User: My target is dynein light chain, a small subunit of the dynein motor complex.
Target sequence: MASEKSDSKQEAQIKSADMSDEMQAEAIEVAQQAMEQFTIEKDIAQYIKKEFDSRKGATWHCIVGRNFGSFVTHETKHFIYFYLGHCAILLFKTQ
Starting antibody Fv: VH: EVQLVESGGGLVQPGGSLRLSCAASGFTLGYYSMHWVRQAPGKGLEWVASISHGGRKTYYADSVKGRFTISADTSKNTAYLQMNSLRAEDTAVYYCARELANLGFWYWGQGTLVTVSS VL: DIQMTQSPSSLSASVGDRVTITCRASQSISNFLAWYQQKPGKAPKLLIYSASRLLSGVPSRFSGSRSGTDFTLTISSLQPEDFATYYCQQLYDYPLTFGQGTKVEIK

Predicted starting complex, target first:
């Protein structure tokens, strides 16, 4: 097997988080998986939201873009805003 | 709480086989990349094998390719390391570990000792 | 394969000392570098991920930094519980290589 983890890797830049270190790392991982499969921002957001619903329980929301403002109400310890590659990613949970 | 518990280590003759188990609790193993790391007595850490989330890909150190097989059984929430054609240099404590996002191995088991000697 | 050259192999220090351990990668690994602490008879414990991010629950006297392919773990004021062996690991590409370790001993 050739090197399987030598695919282009992008540094994540956490801009704001109310989330455990482990869950932040998981958000980055799921975003990496989404961006390996999709290039359209809507499809990236859909993948991340669905994966978090499956792993962590409903209800998650995800916004993917380049530059946007946001103000949301979220469940405590379930909010992250980060950059990965060219994408700004907002991920948060509501009840 | 997240826990990883290795088992299956022991004394084995060169050329023999062992299967190590890594039982996971507190999380669904299939969502994460899992790894085996070994440490020979008095030596440093050596990465041995990895299985990606969902079991999609496996990776091996050159020193174990063709002899060791990593696998996972999601119904038992357990990862395995099948070790065949064992050699004296495979003597080590074997740890399983859980990775996140290429950021590090966040959780480790206690290790299980494999001794390969006549 | 990416080689991780860790130095020093061992050091002696007193409680309260500033301790610096370095790892050099043989090629660019971006920030995919972790630091671990291991005490005798125990599994390694993650201290720092992404080269410089301190894991929650790890004392603030630990810090990590990166300059190009050179990575540094610093303990600002060594405590009795910090006498251990420290390892770096790159997670950029397989094999996921470790440095050879640095043993920190009581002077």
């Amino acid at each position: 097997m050739a090197s399987e983890k030598s695919d282009s890797k992008q540094e994540a830049q956490i801009k704001s988080a109310d989330m455990s270190d482990e869950m932040q790392a998981e958000a980055i991982e799921v975003a990496q998986q989404a961006m390996e499969q999709f290039t359209i921002e809507k499809d990236i957001a859909q993948y991340i939201k669905k994966e978090f619903d499956s792993r962590k329980g409903a209800t998650w929301h995800c916004i993917v873009g380049r530059n946007f403002g946001s103000f949301v109400t979220h469940e405590t310890k379930h909010f992250i805003y980060f950059y990965l590659g060219h994408c700004a990613i907002l991920l948060f949970k509501t009840q | 709480e997240v826990q990883l518990v290795e088992s299956g280590g022991g004394l084995v003759q060169p050329g023999g086989s062992l299967r190590l188990s890594c039982a996971a609790s507190g999380f669904t193993l299939g969502y994460y990349s899992m790894h085996w790391v070994r440490q020979a007595p008095g030596k440093g850490l050596e990465w041995v094998a990895s299985i990606s989330h969902g079991g999609r890909k496996t990776y091996y150190a050159d020193s174990v390719k063709g002899r060791f097989t990593i696998s996972a059984d999601t119904s038992k929430n357990t990862a395995y390391l099948q070790m065949n054609s064992l050699r004296a240099e495979d003597t080590a404590v074997y740890y399983c570990a859980r990775e996140l996002a290429n950021l590090g191995f966040w959780y480790w088991g206690q290790g299980t000792l494999v001794t390969v000697s006549s | 394969d990416i080689q991780m050259t860790q130095s020093p192999s061992s050091l002696s220090a007193s409680v309260g000392d500033r301790v610096t351990i370095t790892c050099r990668a043989s090629q660019s690994i971006s920030n995919f570098l972790a630091w671990y602490q291991q005490k005798p008879g125990k599994a390694p414990k993650l201290l720092i991920y992404s080269a410089s991010r301190l894991l929650s629950g790890v004392p603030s006297r630990f810090s990590g930094s990166r300059s190009g392919t050179d990575f540094t773990l610093t303990i600002s004021s060594l405590q009795p519980e910090d006498f251990a062996t420290y390892y770096c690991q790159q997670l950029y590409d397989y094999p996921l290589t470790f440095g050879q370790g640095t043993k920190v001993e009581i002077k």
Where does the antibody sit?

Expert: It covers an acidic helix running from Asp21 past Gln33, plus the N-terminal stretch around Lys9 and Glu11, and reaches Arg55 on a neighbouring helix. All structures and outcomes here are computed, with no experiment behind them.

Antibody residues carry HC or LC for heavy or light chain, numbered sequentially along each chain; unprefixed residues are the target's. The parent is the best design so far.

User: Describe the change in predicted affinity from HC Tyr31→Asp + HC Asn102→Ile + HC Tyr107→Met.

Expert: Predicted affinity falls sharply. In the parent, HC Tyr31 hydrogen-bonds to Ser54 and rests on Arg55, HC Asn102 lies against Lys9, and HC Tyr107 hydrogen-bonds to Glu22. The variant has no reliable placement on the target. Losing both tyrosines may matter, but this step cannot separate the mutations.

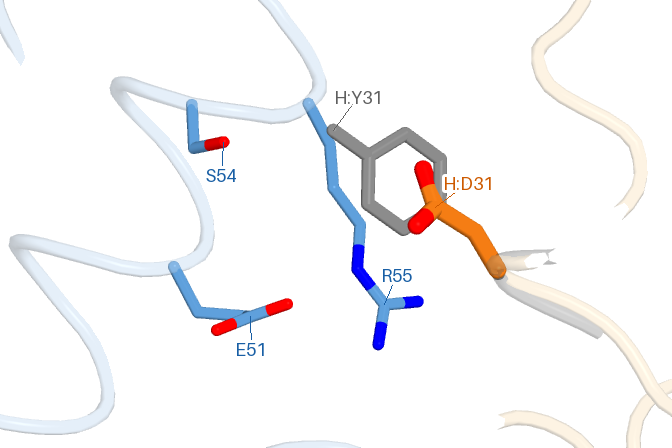
HC Tyr31→Asp near Glu51, Ser54 and Arg55, with the old side chain gray, the new one orange and target residues blue. Here and below, any dashes link polar atoms that lie close in one sampled model; the text goes by what most predictions agree on, which may be fewer bonds.

User: Does the LC Phe32→Gln variant hold on more tightly?

Expert: Seemingly not; its predicted grip loosens greatly. LC Phe32 in CDR-L1 lies against Lys9, and with glutamine the complex becomes uncertain. A flat ring probably supports lysine's long hydrocarbon stem better than a flexible amide does.

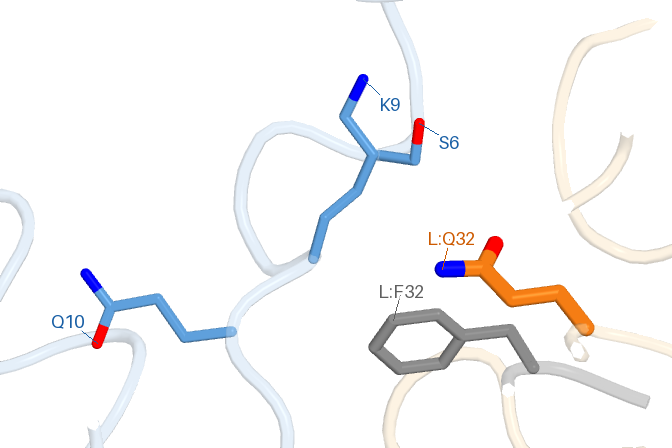
LC Phe32→Gln with Ser6, Lys9 and Gln10.

User: Is HC Tyr59→Phe + HC Ala101→Lys + LC Asn31→Lys worth synthesizing for tighter binding?

Expert: No, it is predicted to bind far worse. The parent's HC Tyr59 touches Glu4, HC Ala101 nestles against Ile28 and Glu29, and LC Asn31 meets Glu11. Lysines near glutamates look attractive, but no dependable complex emerges. A long chain may not fit where alanine sits, though any of the mutations could be responsible.

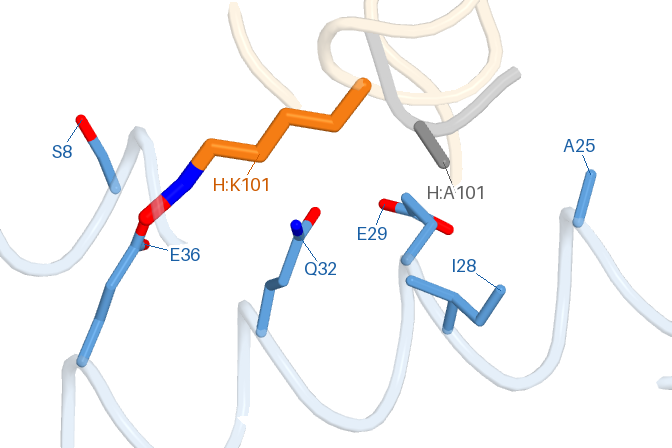
HC Ala101→Lys among target residues including Ile28, Glu29 and Gln32.

User: Quick question: does HC His53→Gln + HC Asn102→Arg + LC Asp93→Ser improve binding?

Expert: No, predicted binding is much worse. HC His53 normally leans on Gln33, HC Asn102 on Lys9, and LC Asp93 hydrogen-bonds to Ser3. The new arrangement is unresolved. Adding arginine near Lys9 while removing a nearby acid could be electrostatically unfavorable, but that is an inference.

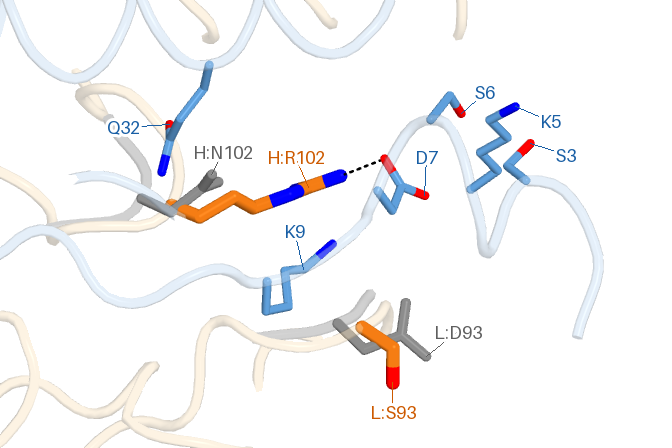
LC Asp93→Ser and HC Asn102→Arg with Ser3, Ser6, Lys9 and Gln32.

User: How would binding shift with LC Phe32→Trp?

Expert: It is predicted to weaken greatly. Tryptophan keeps an aromatic ring at the position facing Lys9, yet yields no trustworthy pose. Since glutamine also fares badly, this spot seems to need a ring of about phenylalanine's size. The starting design remains the parent.

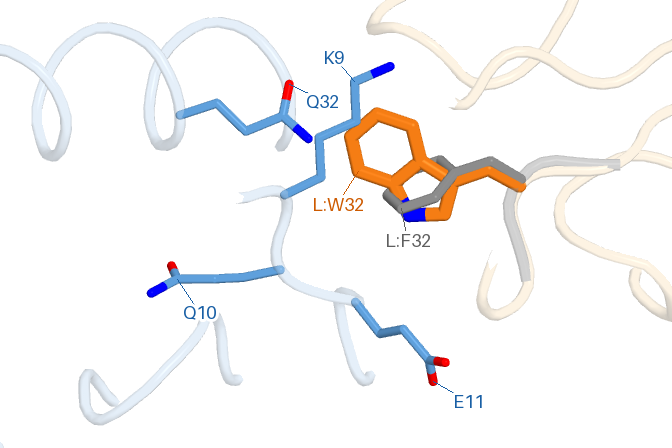
LC Phe32→Trp laid onto the parent's pose, with Lys9, Gln10, Glu11 and Gln32.

User: What happens to predicted affinity with HC Leu100→Tyr + HC Leu103→Phe + LC Tyr94→Arg?

Expert: Predicted affinity rises, and this becomes the parent. In CDR-H3, HC Tyr100 keeps leucine's packing against Glu22, Ala25 and Glu26 and adds a hydrogen bond to Glu22. HC Phe103 extends from Ala25 to Ile28. LC Arg94 gives up tyrosine's contact with Lys5 and finds no stable partner.

Elsewhere, HC Ala101 gains a backbone hydrogen bond to Glu29 but leaves Ile28, and LC Tyr49 loses its hydrogen bond to Asp21. Fuller coverage of the helix plausibly explains the gain, though this step credits no single mutation.

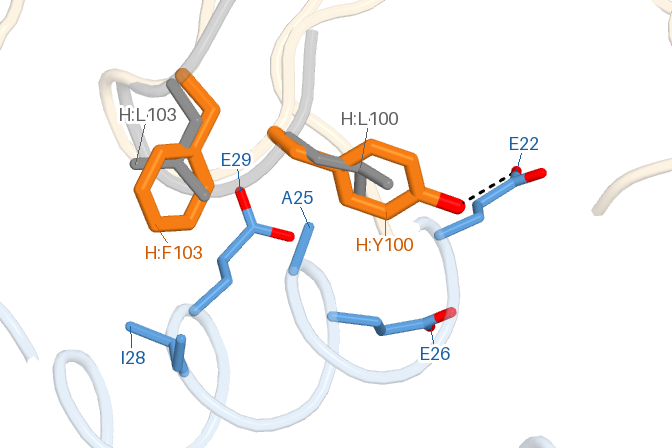
HC Leu100→Tyr and HC Leu103→Phe with Glu22, Ala25, Glu26, Ile28 and Glu29.

User: Does HC His53→Leu tighten the hold?

Expert: Seemingly not; the modelled grip loosens. Both side chains at this CDR-H2 position touch Gln33, so the contacts don't explain the drop. Histidine's flat, polar ring may suit the glutamine better.

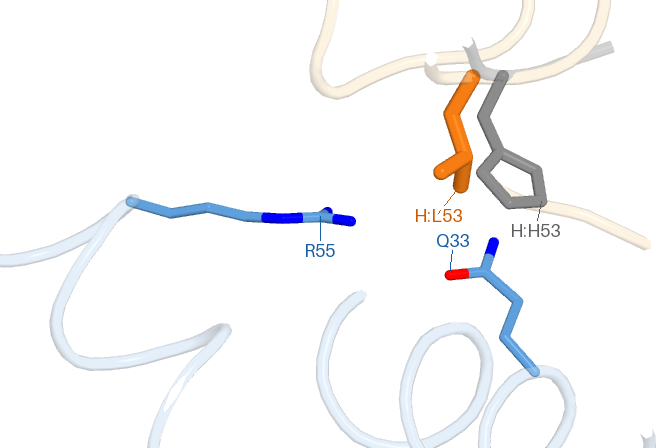
HC His53→Leu with Gln33 and Arg55.

User: Is HC Ala101→Lys + LC Asn31→Tyr + LC Arg53→Ser worth making?

Expert: No, predicted binding is far worse. In the parent, HC Ala101 sits against Glu29, LC Asn31 against Glu11, and LC Arg53 hydrogen-bonds to Gln24. The variant cannot be placed with confidence. HC Lys101 again accompanies a large loss, but LC Asn31 is replaced both times too, so the cause stays open.

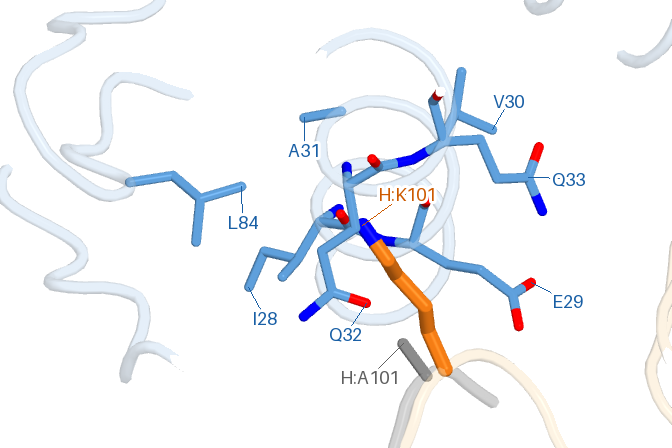
HC Ala101→Lys laid onto the parent's pose, near Ile28, Glu29, Gln32 and Gln33.

User: Does HC Tyr107→Trp make it bind better?

Expert: No, it is expected to bind worse. HC Tyr107 presses against Glu22 and hydrogen-bonds to it, whereas tryptophan only grazes it. The tyrosine hydroxyl seems well placed for that carboxylate.

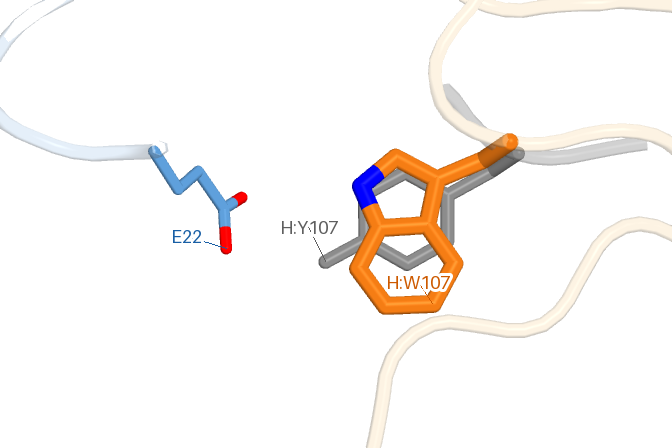
HC Tyr107→Trp beside Glu22.

User: How would binding respond to LC Tyr92→Phe?

Expert: It is not predicted to shift appreciably, so the parent stays. The hydrogen bond to Lys9 comes from the antibody's backbone and survives. The ring trades contact with Lys5 for Lys9, and HC Ala101 regains Ile28. This hydroxyl appears dispensable.

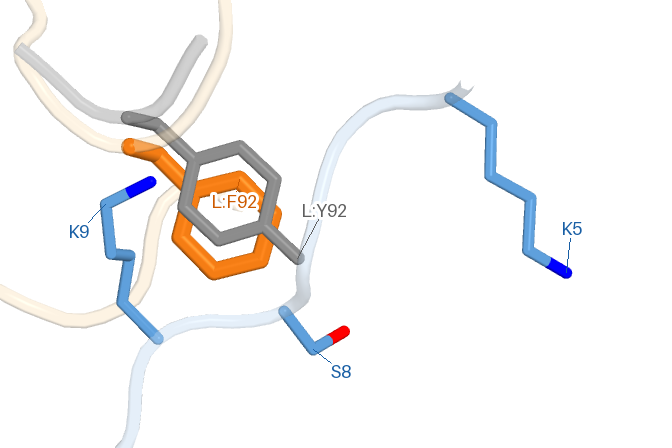
LC Tyr92→Phe with Lys5, Ser8 and Lys9.

User: Describe the effect of LC Leu55→Lys on predicted affinity.

Expert: Predicted affinity rises, and the mutation is carried forward. Leucine at this CDR-L2 position has no consistent target contact, while lysine just brushes Asp21. So light a touch explains little, but positive charge near the acidic end of the helix may help at a distance.

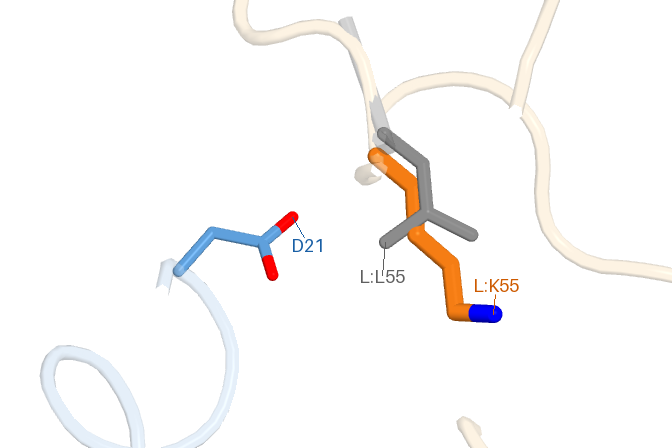
LC Leu55→Lys near Asp21.

User: Does the HC Ala101→Val variant grip more tightly?

Expert: Seemingly yes; the prediction improves, making this the parent. Like alanine, valine lies against Glu29 and hydrogen-bonds to it through the backbone. With the partner unchanged, the reason is uncertain. A compact branch may fill the space better without demanding the room lysine would.

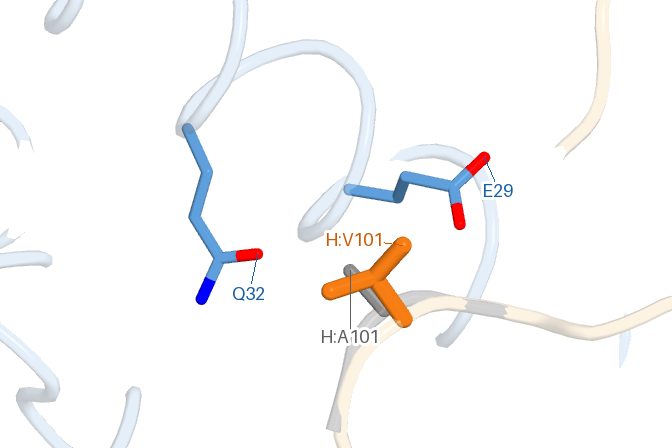
HC Ala101→Val with Glu29 and Gln32.

User: Is HC Asn102→Thr + HC Phe103→Trp + LC Asn31→His worth synthesizing?

Expert: No, it is predicted to bind much worse. In the parent, HC Asn102 only skims Gln32, HC Phe103 covers Ala25 and Ile28, and LC Asn31 lies against Glu11 with a backbone hydrogen bond. No convincing complex forms in the prediction. Tryptophan may overfill its patch, but either asparagine could matter as well.

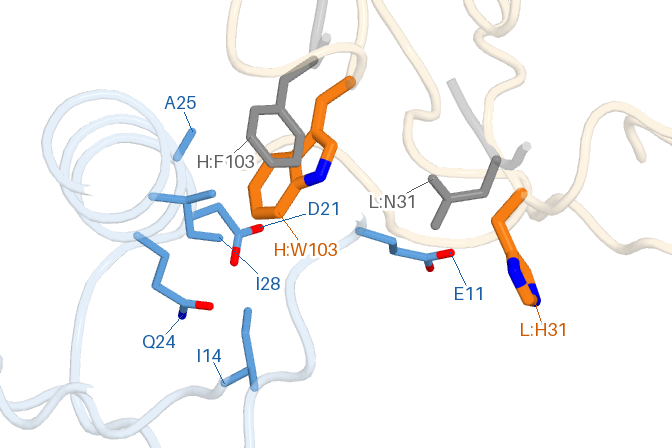
HC Phe103→Trp and LC Asn31→His with Glu11, Ile14, Ala25 and Ile28.

User: Does LC Ser56→Thr help binding?

Expert: No, predicted binding stays about the same, and serine is kept. Threonine preserves the backbone hydrogen bond to Asp21 and adds a side-chain one. That bond may gain little because it competes with water.

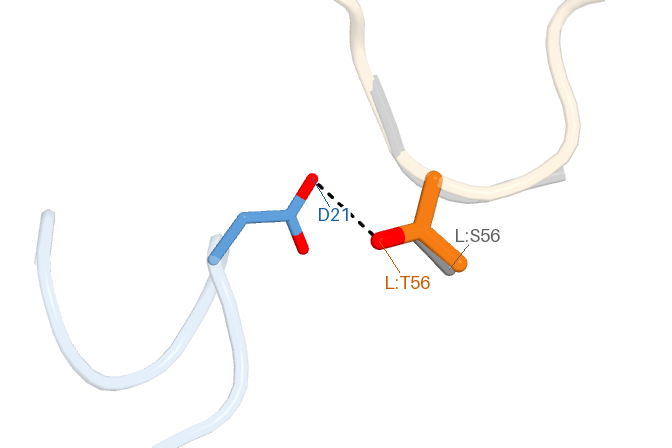
LC Ser56→Thr beside Asp21.

User: How would binding shift with HC Tyr31→Asp + HC His53→Gln + HC Val101→Ala?

Expert: It is expected to weaken greatly. HC Asp31 still touches Arg55 and gains a backbone hydrogen bond to it, but brings negative charge close to Glu51. HC Gln53 leaves Gln33 to hydrogen-bond with Glu29. HC Ala101 keeps valine's contacts while undoing that favorable mutation.

Across the interface, LC Asn31 loses its backbone bond to Glu11, and LC Phe32 loses touch with that residue. Charge repulsion and poorer packing may together outweigh the new bonds.

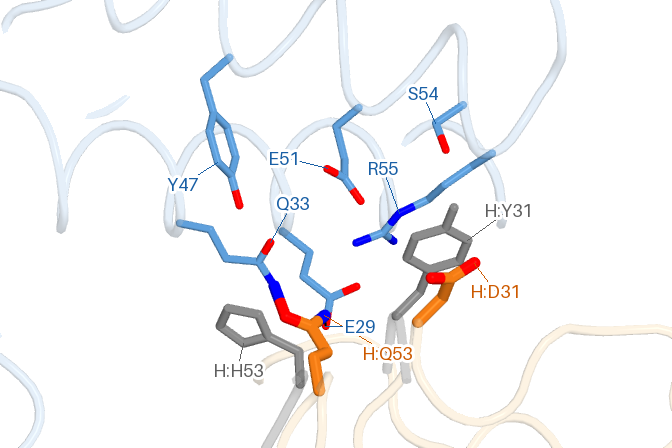
HC Tyr31→Asp and HC His53→Gln with Glu29, Gln33, Glu51 and Arg55.

User: What does HC Tyr100→Leu do to predicted affinity?

Expert: Predicted affinity falls, so tyrosine stays. Leucine still covers Glu22, Ala25 and Glu26 but cannot hydrogen-bond to Glu22, and a new contact between HC Tyr31 and Ser54 does not compensate. This reversal isolates HC Tyr100 as a contributor, probably through its hydroxyl.

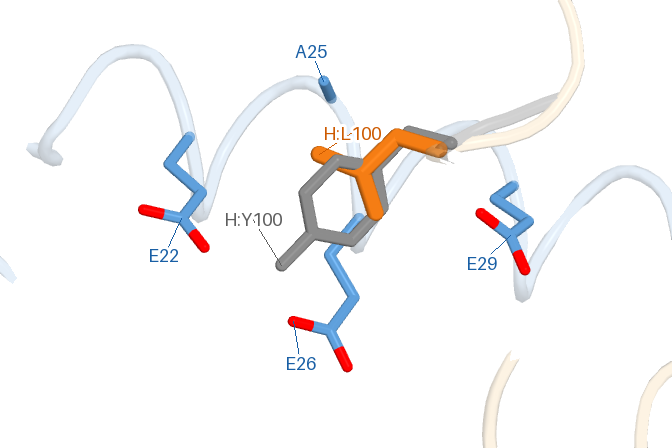
HC Tyr100→Leu with Glu22, Ala25, Glu26 and Glu29.

User: Which design is best overall?

Expert: The one carrying HC Leu100→Tyr + HC Ala101→Val + HC Leu103→Phe + LC Leu55→Lys + LC Tyr94→Arg. It is predicted to bind far better than the start, with a confidently modelled interface.
Final sequence: VH: EVQLVESGGGLVQPGGSLRLSCAASGFTLGYYSMHWVRQAPGKGLEWVASISHGGRKTYYADSVKGRFTISADTSKNTAYLQMNSLRAEDTAVYYCAREYVNFGFWYWGQGTLVTVSS VL: DIQMTQSPSSLSASVGDRVTITCRASQSISNFLAWYQQKPGKAPKLLIYSASRLKSGVPSRFSGSRSGTDFTLTISSLQPEDFATYYCQQLYDRPLTFGQGTKVEIK

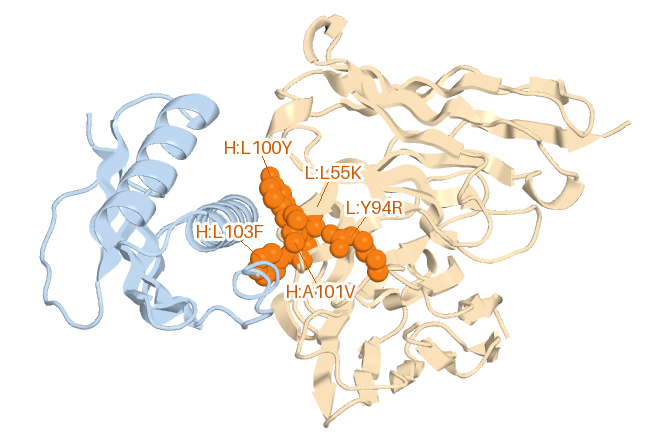
The final complex, with the target pale blue, the binder pale orange and side chains that differ from the start as orange spheres.

User: What does this target want from a binder?

Expert: The predictions favor hydrogen-bond donors and positive charge around the acidic helix. Glu22 takes hydrogen bonds from HC Tyr100 and HC Tyr107 and a salt bridge from HC Arg98. HC Tyr32 bonds to Glu26, and LC Lys55 lies near Asp21. Between the charges, they favor fitted hydrophobic groups: HC Val101 against Glu29 and, though never tested alone, HC Phe103 over Ala25 and Ile28. HC His53 suits Gln33.

On the N-terminal stretch, they favor LC Phe32 against Lys9 and Glu11. In the final model, LC Asp93 pairs with Lys9 and LC Arg66 with Glu11, while LC 56 and LC 92 tolerate conservative swaps.

They disfavor tryptophan at LC 32 or HC 107, glutamine at LC 32, and leucine at HC 53 or HC 100. Aspartate at HC 31, lysine at HC 101, and replacing LC Asn31 or HC Asn102 also look risky, although that evidence comes only from combined mutations.